Q: The target is an XRE family transcriptional regulator, with this sequence: MDSVGKRLRGERMRLGLSQPEFAALGGLKHKTQLNYEADVSAPDARYLLALREVGVDIWYVLTGEVSPAVLPADEGDLVDGYRQLNEAGKAAVQGFIATCINTGSMTAGGEGASAPRVKRLAENRRAALDQRMAENVERAMAEVERLKTERAGKTRK

The starting minibinder is: MSEEDEKELAWYKMILKVERDILMEAIENADSEDDLEEVEFALRDYLDAYDLFIEFLKEVEEEQ

This is the structural model for those sequences.
């Protein structure tokens, strides 16, 4: 189920941070982060503003919608490159974009193109997952048991 | 154990169940290398929470 805590966890995973590391960036303790990610309590505004400063999309965390100001990396790279151009260069890029749009075959649009291309890719990935599910589950569970044994040994001398 | 220790124990059991369920879901839904990274991430989260729980148990045992 999609939730504020689940989306918060997703942003943390995108940044590659552990729960205690992420909590520290937001000025909190590990246990408070656990509560937020488990939906036991809602993140407060001070915490969310601190996380925004380190790159968390707090609009997405709160609403489930990606922030309108956030660009995908490839689009951000395009904007950065465009900003480096002089007026002649910018005009050339604008002209090329207009030409691609007017050509029609180079647009992401159309009623046929709105058909579920992304859906078909997801269905293909699901089928591949079904073929590998049992092996992945066994491998991951073995790793969990190995790590639990290592951590138990470190806790007891 | 005090009543406060009993409440904190129940909290840990709930948290560990949540983290375990997330890990199990990630395992069952894995379908690419990116999804396997999600499994490894969820595993780290579970084990970090487990470490916190173990420290709690040590503190309770020392009080007795």
């Amino acid at each position: 189920m999609d939730s504020v805590g689940k989306r918060l966890r997703g942003e943390r995973m995108r940044l590659g941070l552990s729960q205690p590391e992420f909590a520290a960036l937001g000025g909190l303790k590990h246990k408070t982060q656990l509560n937020y990610e488990a939906d036991v309590s809602a993140p407060d505004a001070r915490y969310l503003l601190a996380l925004r400063e380190v790159g968390v999309d707090i609009w997405y965390v709160l609403t489930g919608e990606v922030s309108p100001a956030v660009l995908p990396a490839d689009e951000g790279d395009l904007v950065d490159g465009y900003r480096q151009l002089n007026e002649a260069g910018k005009a050339a890029v604008q002209g090329f974009i207009a030409t691609c749009i007017n050509t029609g075959s180079m647009t992401a649009g159309g009623e046929g193109a709105s058909a579920p291309r992304v859906k078909r890719l997801a269905e293909n990935r699901r089928a591949a997952l079904d073929q590998r599910m049992a092996e992945n589950v066994e491998r991951a569970m073995a790793e969990v048991e190995r790590l639990k044994t290592e951590r138990a040994g470190k806790t007891r001398k | 154990m005090s009543e406060e220790d009993e409440k904190e124990l129940a909290w840990y059991k709930m948290i560990l169940k949540v983290e375990r369920d997330i890990l199990m879901e990630a395992i069952e839904n894995a379908d690419s290398e990116d999804d396997l990274e999600e499994v490894e991430f969820a595993l780290r989260d579970y084990l970090d929470a487990y470490d916190l729980f173990i420290e709690f148990l040590k503190e309770v045992e020392e009080e007795q």

A: The structures and changes in binding described here are all predictions, not measurements.

Q: What does the binder mutation W11N do?

A: Predicted binding is weaker. In helix 1, the tryptophan lies against the target's K31, L34 and N35 and hydrogen-bonds to N35. Asparagine hydrogen-bonds to K31 and N35 but loses the packing, and the binder shifts. Polar bonds apparently cannot replace the broad ring, so the starting design remains the parent.

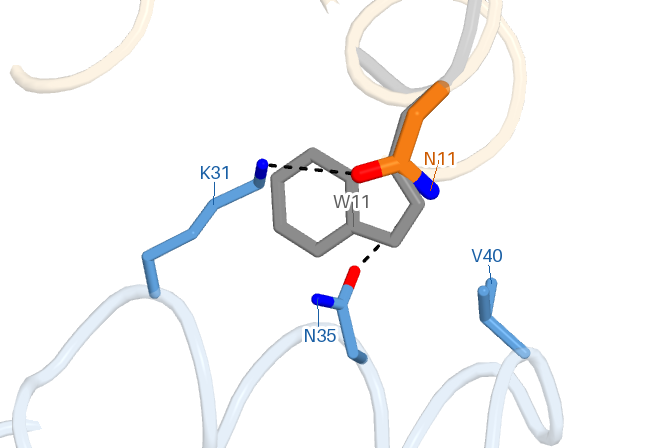
W11N beside target K31, N35 and V40, with the old side chain gray, the new one orange and target residues blue. Dashes in these pictures mark polar contacts in a single prediction; the text goes by what most predictions agree on, which may be fewer bonds.

Q: What about E33P, in helix 2?

A: The predicted effect is positive, and this candidate becomes the parent. The glutamate has no stable contact with the target, and proline only grazes target M133 in a shifted pose. Proline may help by restricting the backbone, but the contacts do not explain the gain.

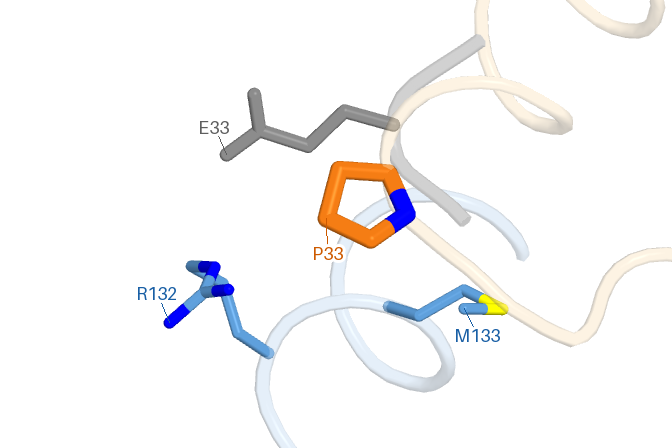
E33P with target R132 and M133.

Q: How does D45Q+E59D fare?

A: It is predicted to be severely damaging. In the parent, D45 on helix 2 forms salt bridges with target R9 and R12 and rests against target Q19, while binder E59 has no lasting partner. The candidate cannot be placed reliably on the target. Losing the charge at 45 is the likelier cause, though the pair does not separate the two mutations.

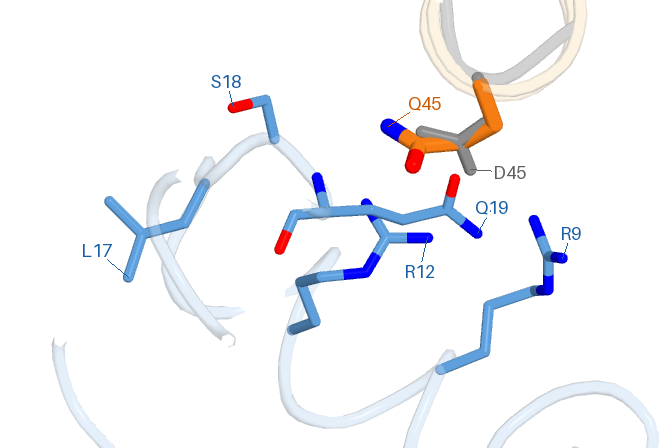
D45Q on the parent's pose, with target R9, R12, L17, S18 and Q19.

Q: And I15L, in helix 1?

A: This candidate is predicted to bind far more weakly. The isoleucine sits against target L34, and with leucine no dependable binding arrangement emerges. The two side chains are equal in size and both hydrophobic, which suggests that the position of the branch matters here.

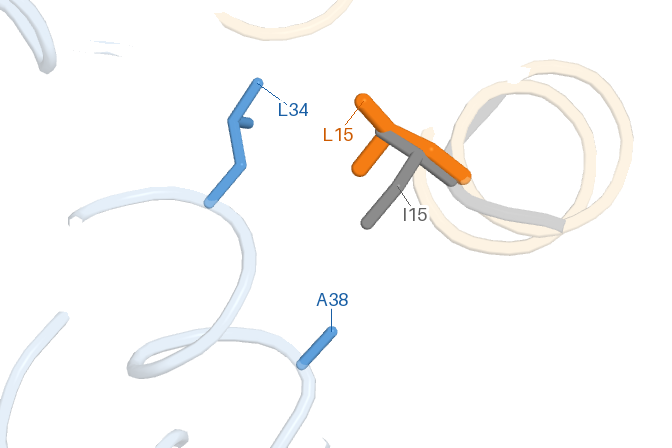
I15L on the parent's pose, with target L34 and A38.

Q: What happens with D48W?

A: It is inferior to the parent by the score. The helix 2 aspartate only brushes target S18, P20 and H30. Tryptophan presses against P20 and H30, but the binder moves and its R44 loses contact with target S18. The added bulk may disturb the neighboring fit more than it helps.

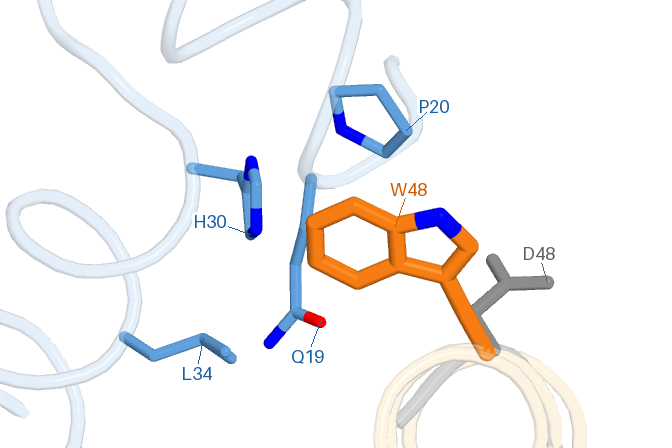
D48W with target Q19, P20, H30 and L34.

Q: What is the outcome for E55W?

A: The predicted effect is negative. Neither side chain at this helix 2 position holds a contact with the target, so the cause seems indirect. As the pose shifts, binder R44 comes off target S18, and binder D45 comes off target Q19.

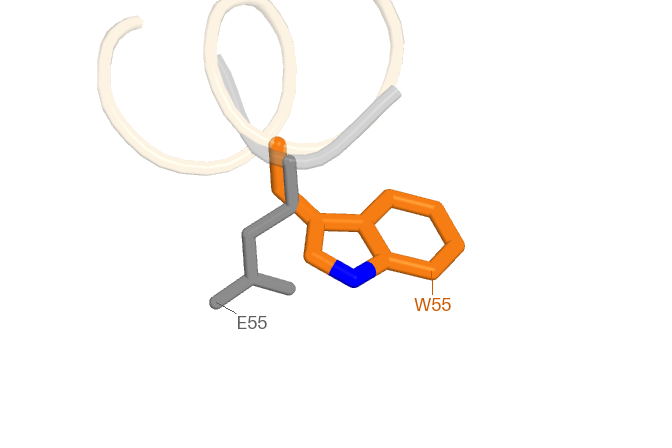
E55W, with no target residue near enough to draw.

Q: How about D45G?

A: Predicted binding is much weaker, and the binder's placement becomes uncertain. Glycine removes the carboxylate that pairs with target R9 and R12. It also tends to loosen helices, so both lost charge and added flexibility could contribute.

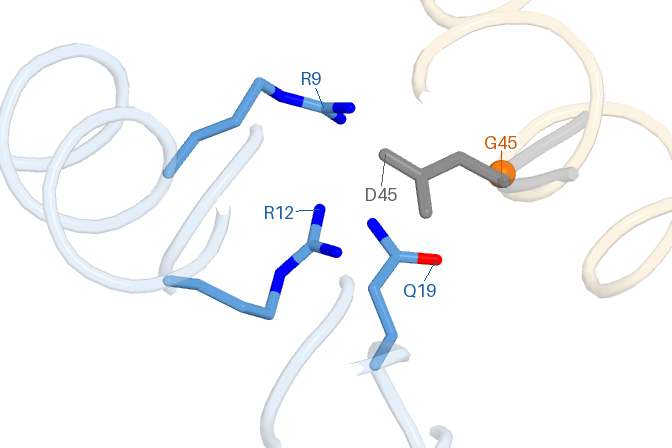
D45G on the parent's pose, with target R9, R12 and Q19.

Q: What does L52D do in helix 2?

A: It is predicted to be damaging. Leucine leans on target H30, and aspartate keeps that contact and adds a hydrogen bond to it in a shifted pose. The new bond may not repay the cost of drawing a charged group away from water and giving up nonpolar surface.

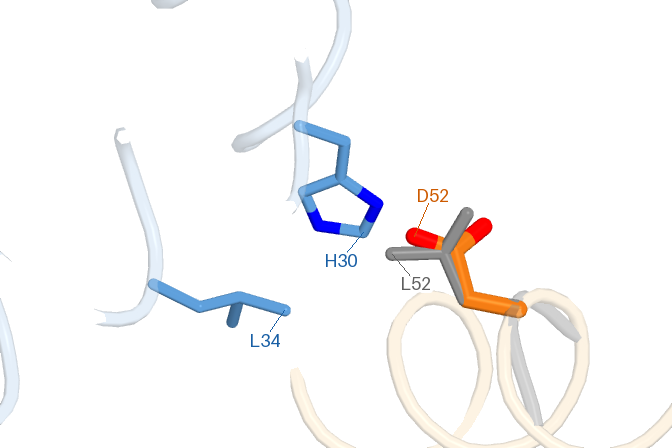
L52D with target H30 and L34.

Q: And D45N?

A: This candidate is far inferior by the score, with no trustworthy pose. Asparagine has nearly the shape of aspartate but no charge, so the result points to the salt bridges with target R9 and R12 as the main contribution of binder D45.

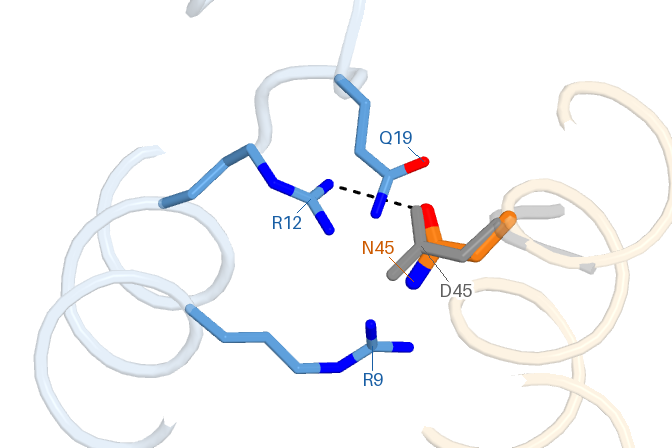
D45N with target R9, R12 and Q19.

Q: What comes of V18H, in helix 1?

A: It is predicted to bind more tightly, so the parent now carries E33P+V18H. Valine hardly reaches target A38, whereas the longer histidine settles against it, which plausibly explains the gain. The binder also shifts around target R9, which gains a contact with binder F41 and loses its salt bridge to binder E19.

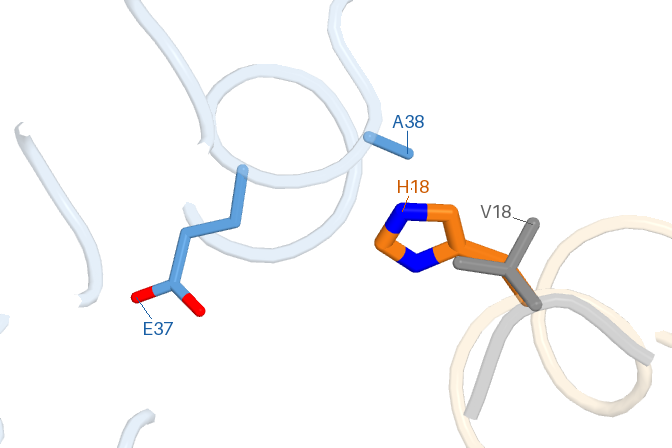
V18H with target E37 and A38.

Q: How does L52A compare with that parent?

A: The predicted effect is strongly negative. Leucine's packing against target H30 disappears, alanine finds no steady partner, and the pose changes. Position 52 appears to need a side chain long enough to reach the histidine.

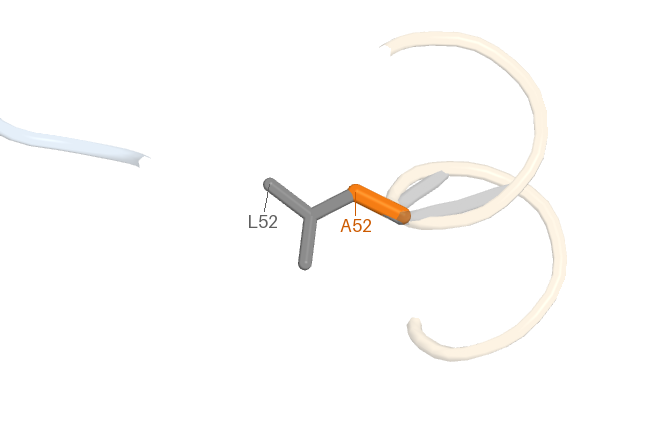
L52A, with no target residue within drawing range.

Q: What about D45L?

A: It is predicted to be highly damaging, and the complex has no reliable arrangement. Leucine offers only hydrocarbon to target R9 and R12. Glutamine, glycine, asparagine and leucine differ in size and polarity but all lack a negative charge, which seems to be what this site needs despite the nearby target E37.

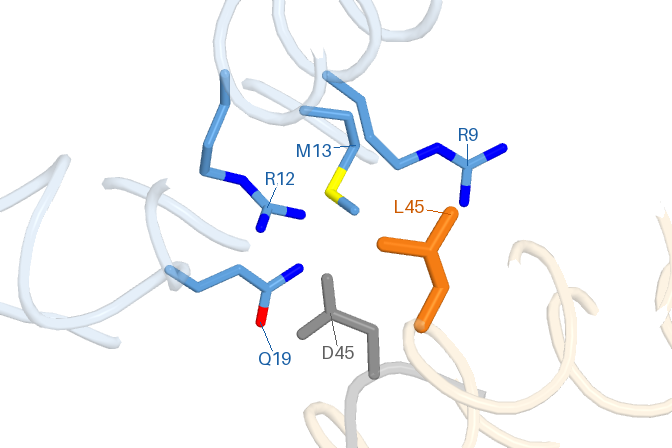
D45L with target R9, R12, M13 and Q19.

Q: What is the result of I15L+I22L?

A: Predicted binding is far weaker. These helix 1 positions still touch target L34 and R9, respectively, but the binder moves. Its W11 loses target L34 and its M14 loses target V40, and new contacts from helix 2 to target R132, N136 and P20 apparently do not compensate. I15L does similar harm alone in an earlier parent, so it may be sufficient here; the share of I22L is unknown.

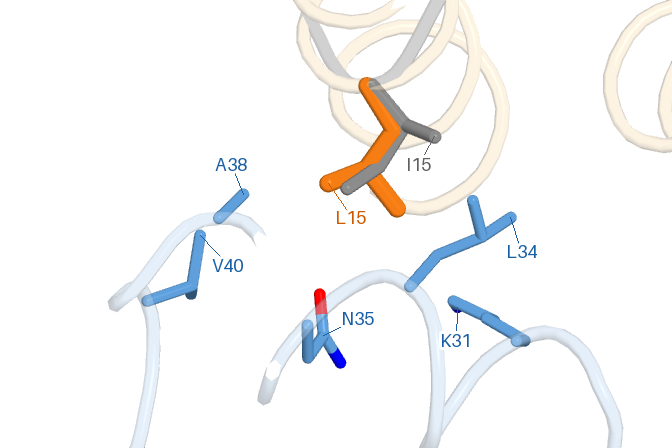
I15L with target K31, L34, N35, A38 and V40.

Q: And I22V by itself?

A: It is predicted to be tolerated, with about the same standing as the parent, and is not carried forward. Valine keeps isoleucine's contact with target R9, so the smaller side chain seems adequate. In the adjusted pose, binder E25 gains a salt bridge to target K6 and binder F41 meets target L17, without a net benefit.

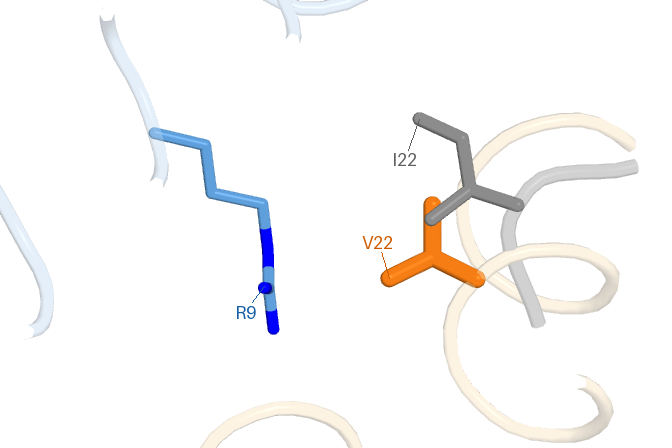
I22V with target R9.

Q: What does R44H do?

A: Predicted binding is essentially unchanged, and the parent stays. The helix 2 arginine contacts target S18 but lies near the like-charged target R12. Histidine rests against target N136 instead. Relief of the repulsion and the exchange of contacts may roughly cancel.

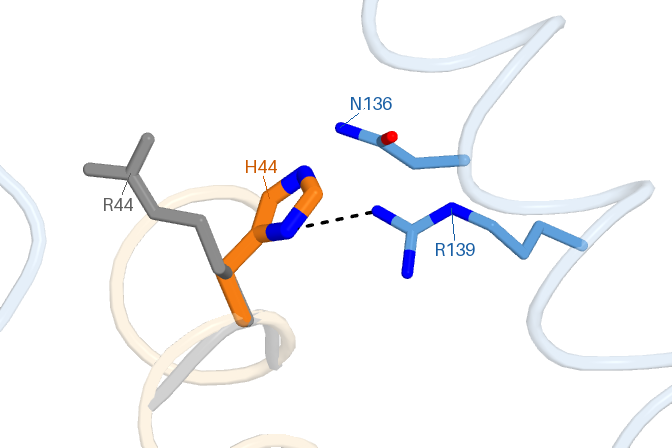
R44H with target N136 and R139.

Q: How does H18Y+L52V turn out?

A: The pair is predicted to bind much more weakly. Tyrosine keeps the contact with target A38, adds one with target E37 and hydrogen-bonds to that residue's backbone, while valine still touches target H30. However, the pose shifts and binder F41 loses target G16. The local contacts do not account for so large a drop, and neither mutation can be blamed alone.

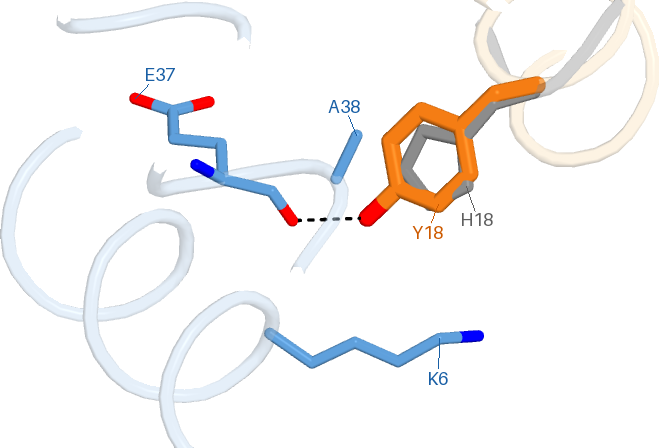
H18Y with target K6, E37 and A38.

Q: What about L52D in the parent that carries H18?

A: It is again inferior by the score. As before, aspartate touches and hydrogen-bonds to target H30 where leucine simply packs, and the binder shifts. The same result in both parents suggests that leucine's nonpolar bulk suits this spot better.

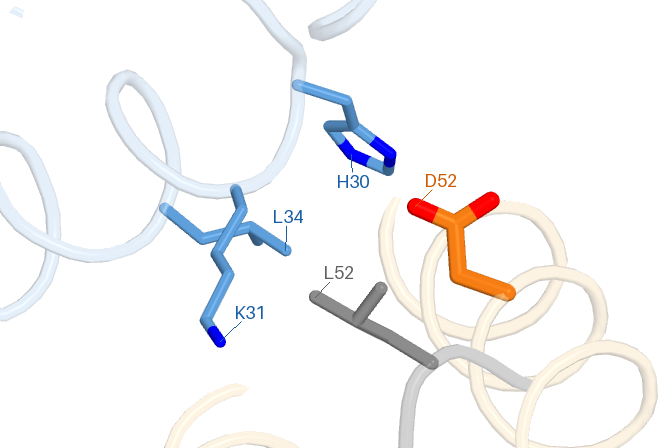
L52D with target H30, K31 and L34.

Q: What happens with D34E+I54K?

A: The pair is predicted to be advantageous and is carried forward. Neither helix 2 position has a persistent target contact before or after, although the pose shifts, so the contacts leave the gain unexplained. Glutamate generally suits helices better than aspartate, and lysine suits exposed sites better than isoleucine, but neither mutation can be given the credit.

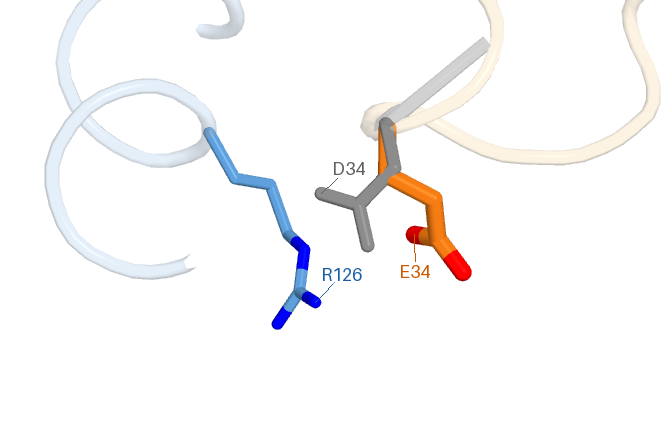
D34E with target R126.

Q: Which design is best overall?

A: It is the one carrying V18H+E33P+D34E+I54K, which is far superior to the start by the score and has a confidently predicted interface. Its sequence is: MSEEDEKELAWYKMILKHERDILMEAIENADSPEDLEEVEFALRDYLDAYDLFKEFLKEVEEEQ

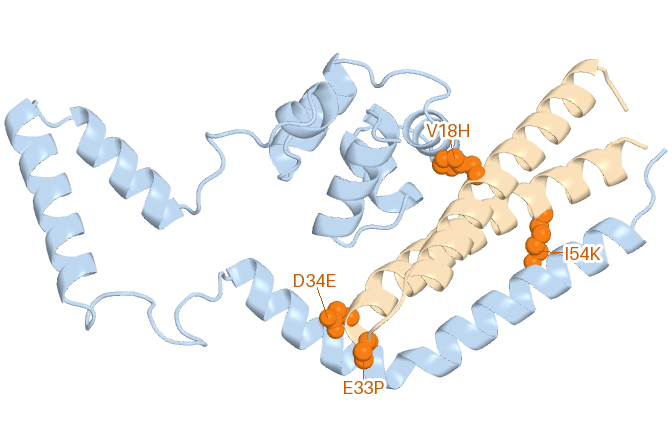
The whole final complex, with the target pale blue, the binder pale orange and side chains that differ from the start as orange spheres.

Q: What does this target want from a binder?

A: On helix 2, the predictions favor a negatively charged aspartate at 45 for target R9 and R12, and leucine at 52 for target H30. Binder F41 covers target R9, R12, M13, G16 and L17, though no candidate tests it. On helix 1, they favor a large aromatic at 11 across target K31, L34 and N35, isoleucine at 15 against target L34, and histidine over valine at 18 beside target A38. Binder position 22 accepts valine and 44 accepts histidine, while P33 and the pair of E34 and K54 are favored outside the main interface.

The predictions argue against neutralizing binder D45, shrinking W11, shortening or charging L52, swapping I15 for leucine, or placing tryptophan at 48 or 55. An extra hydrogen bond or contact does not by itself bring stronger predicted binding.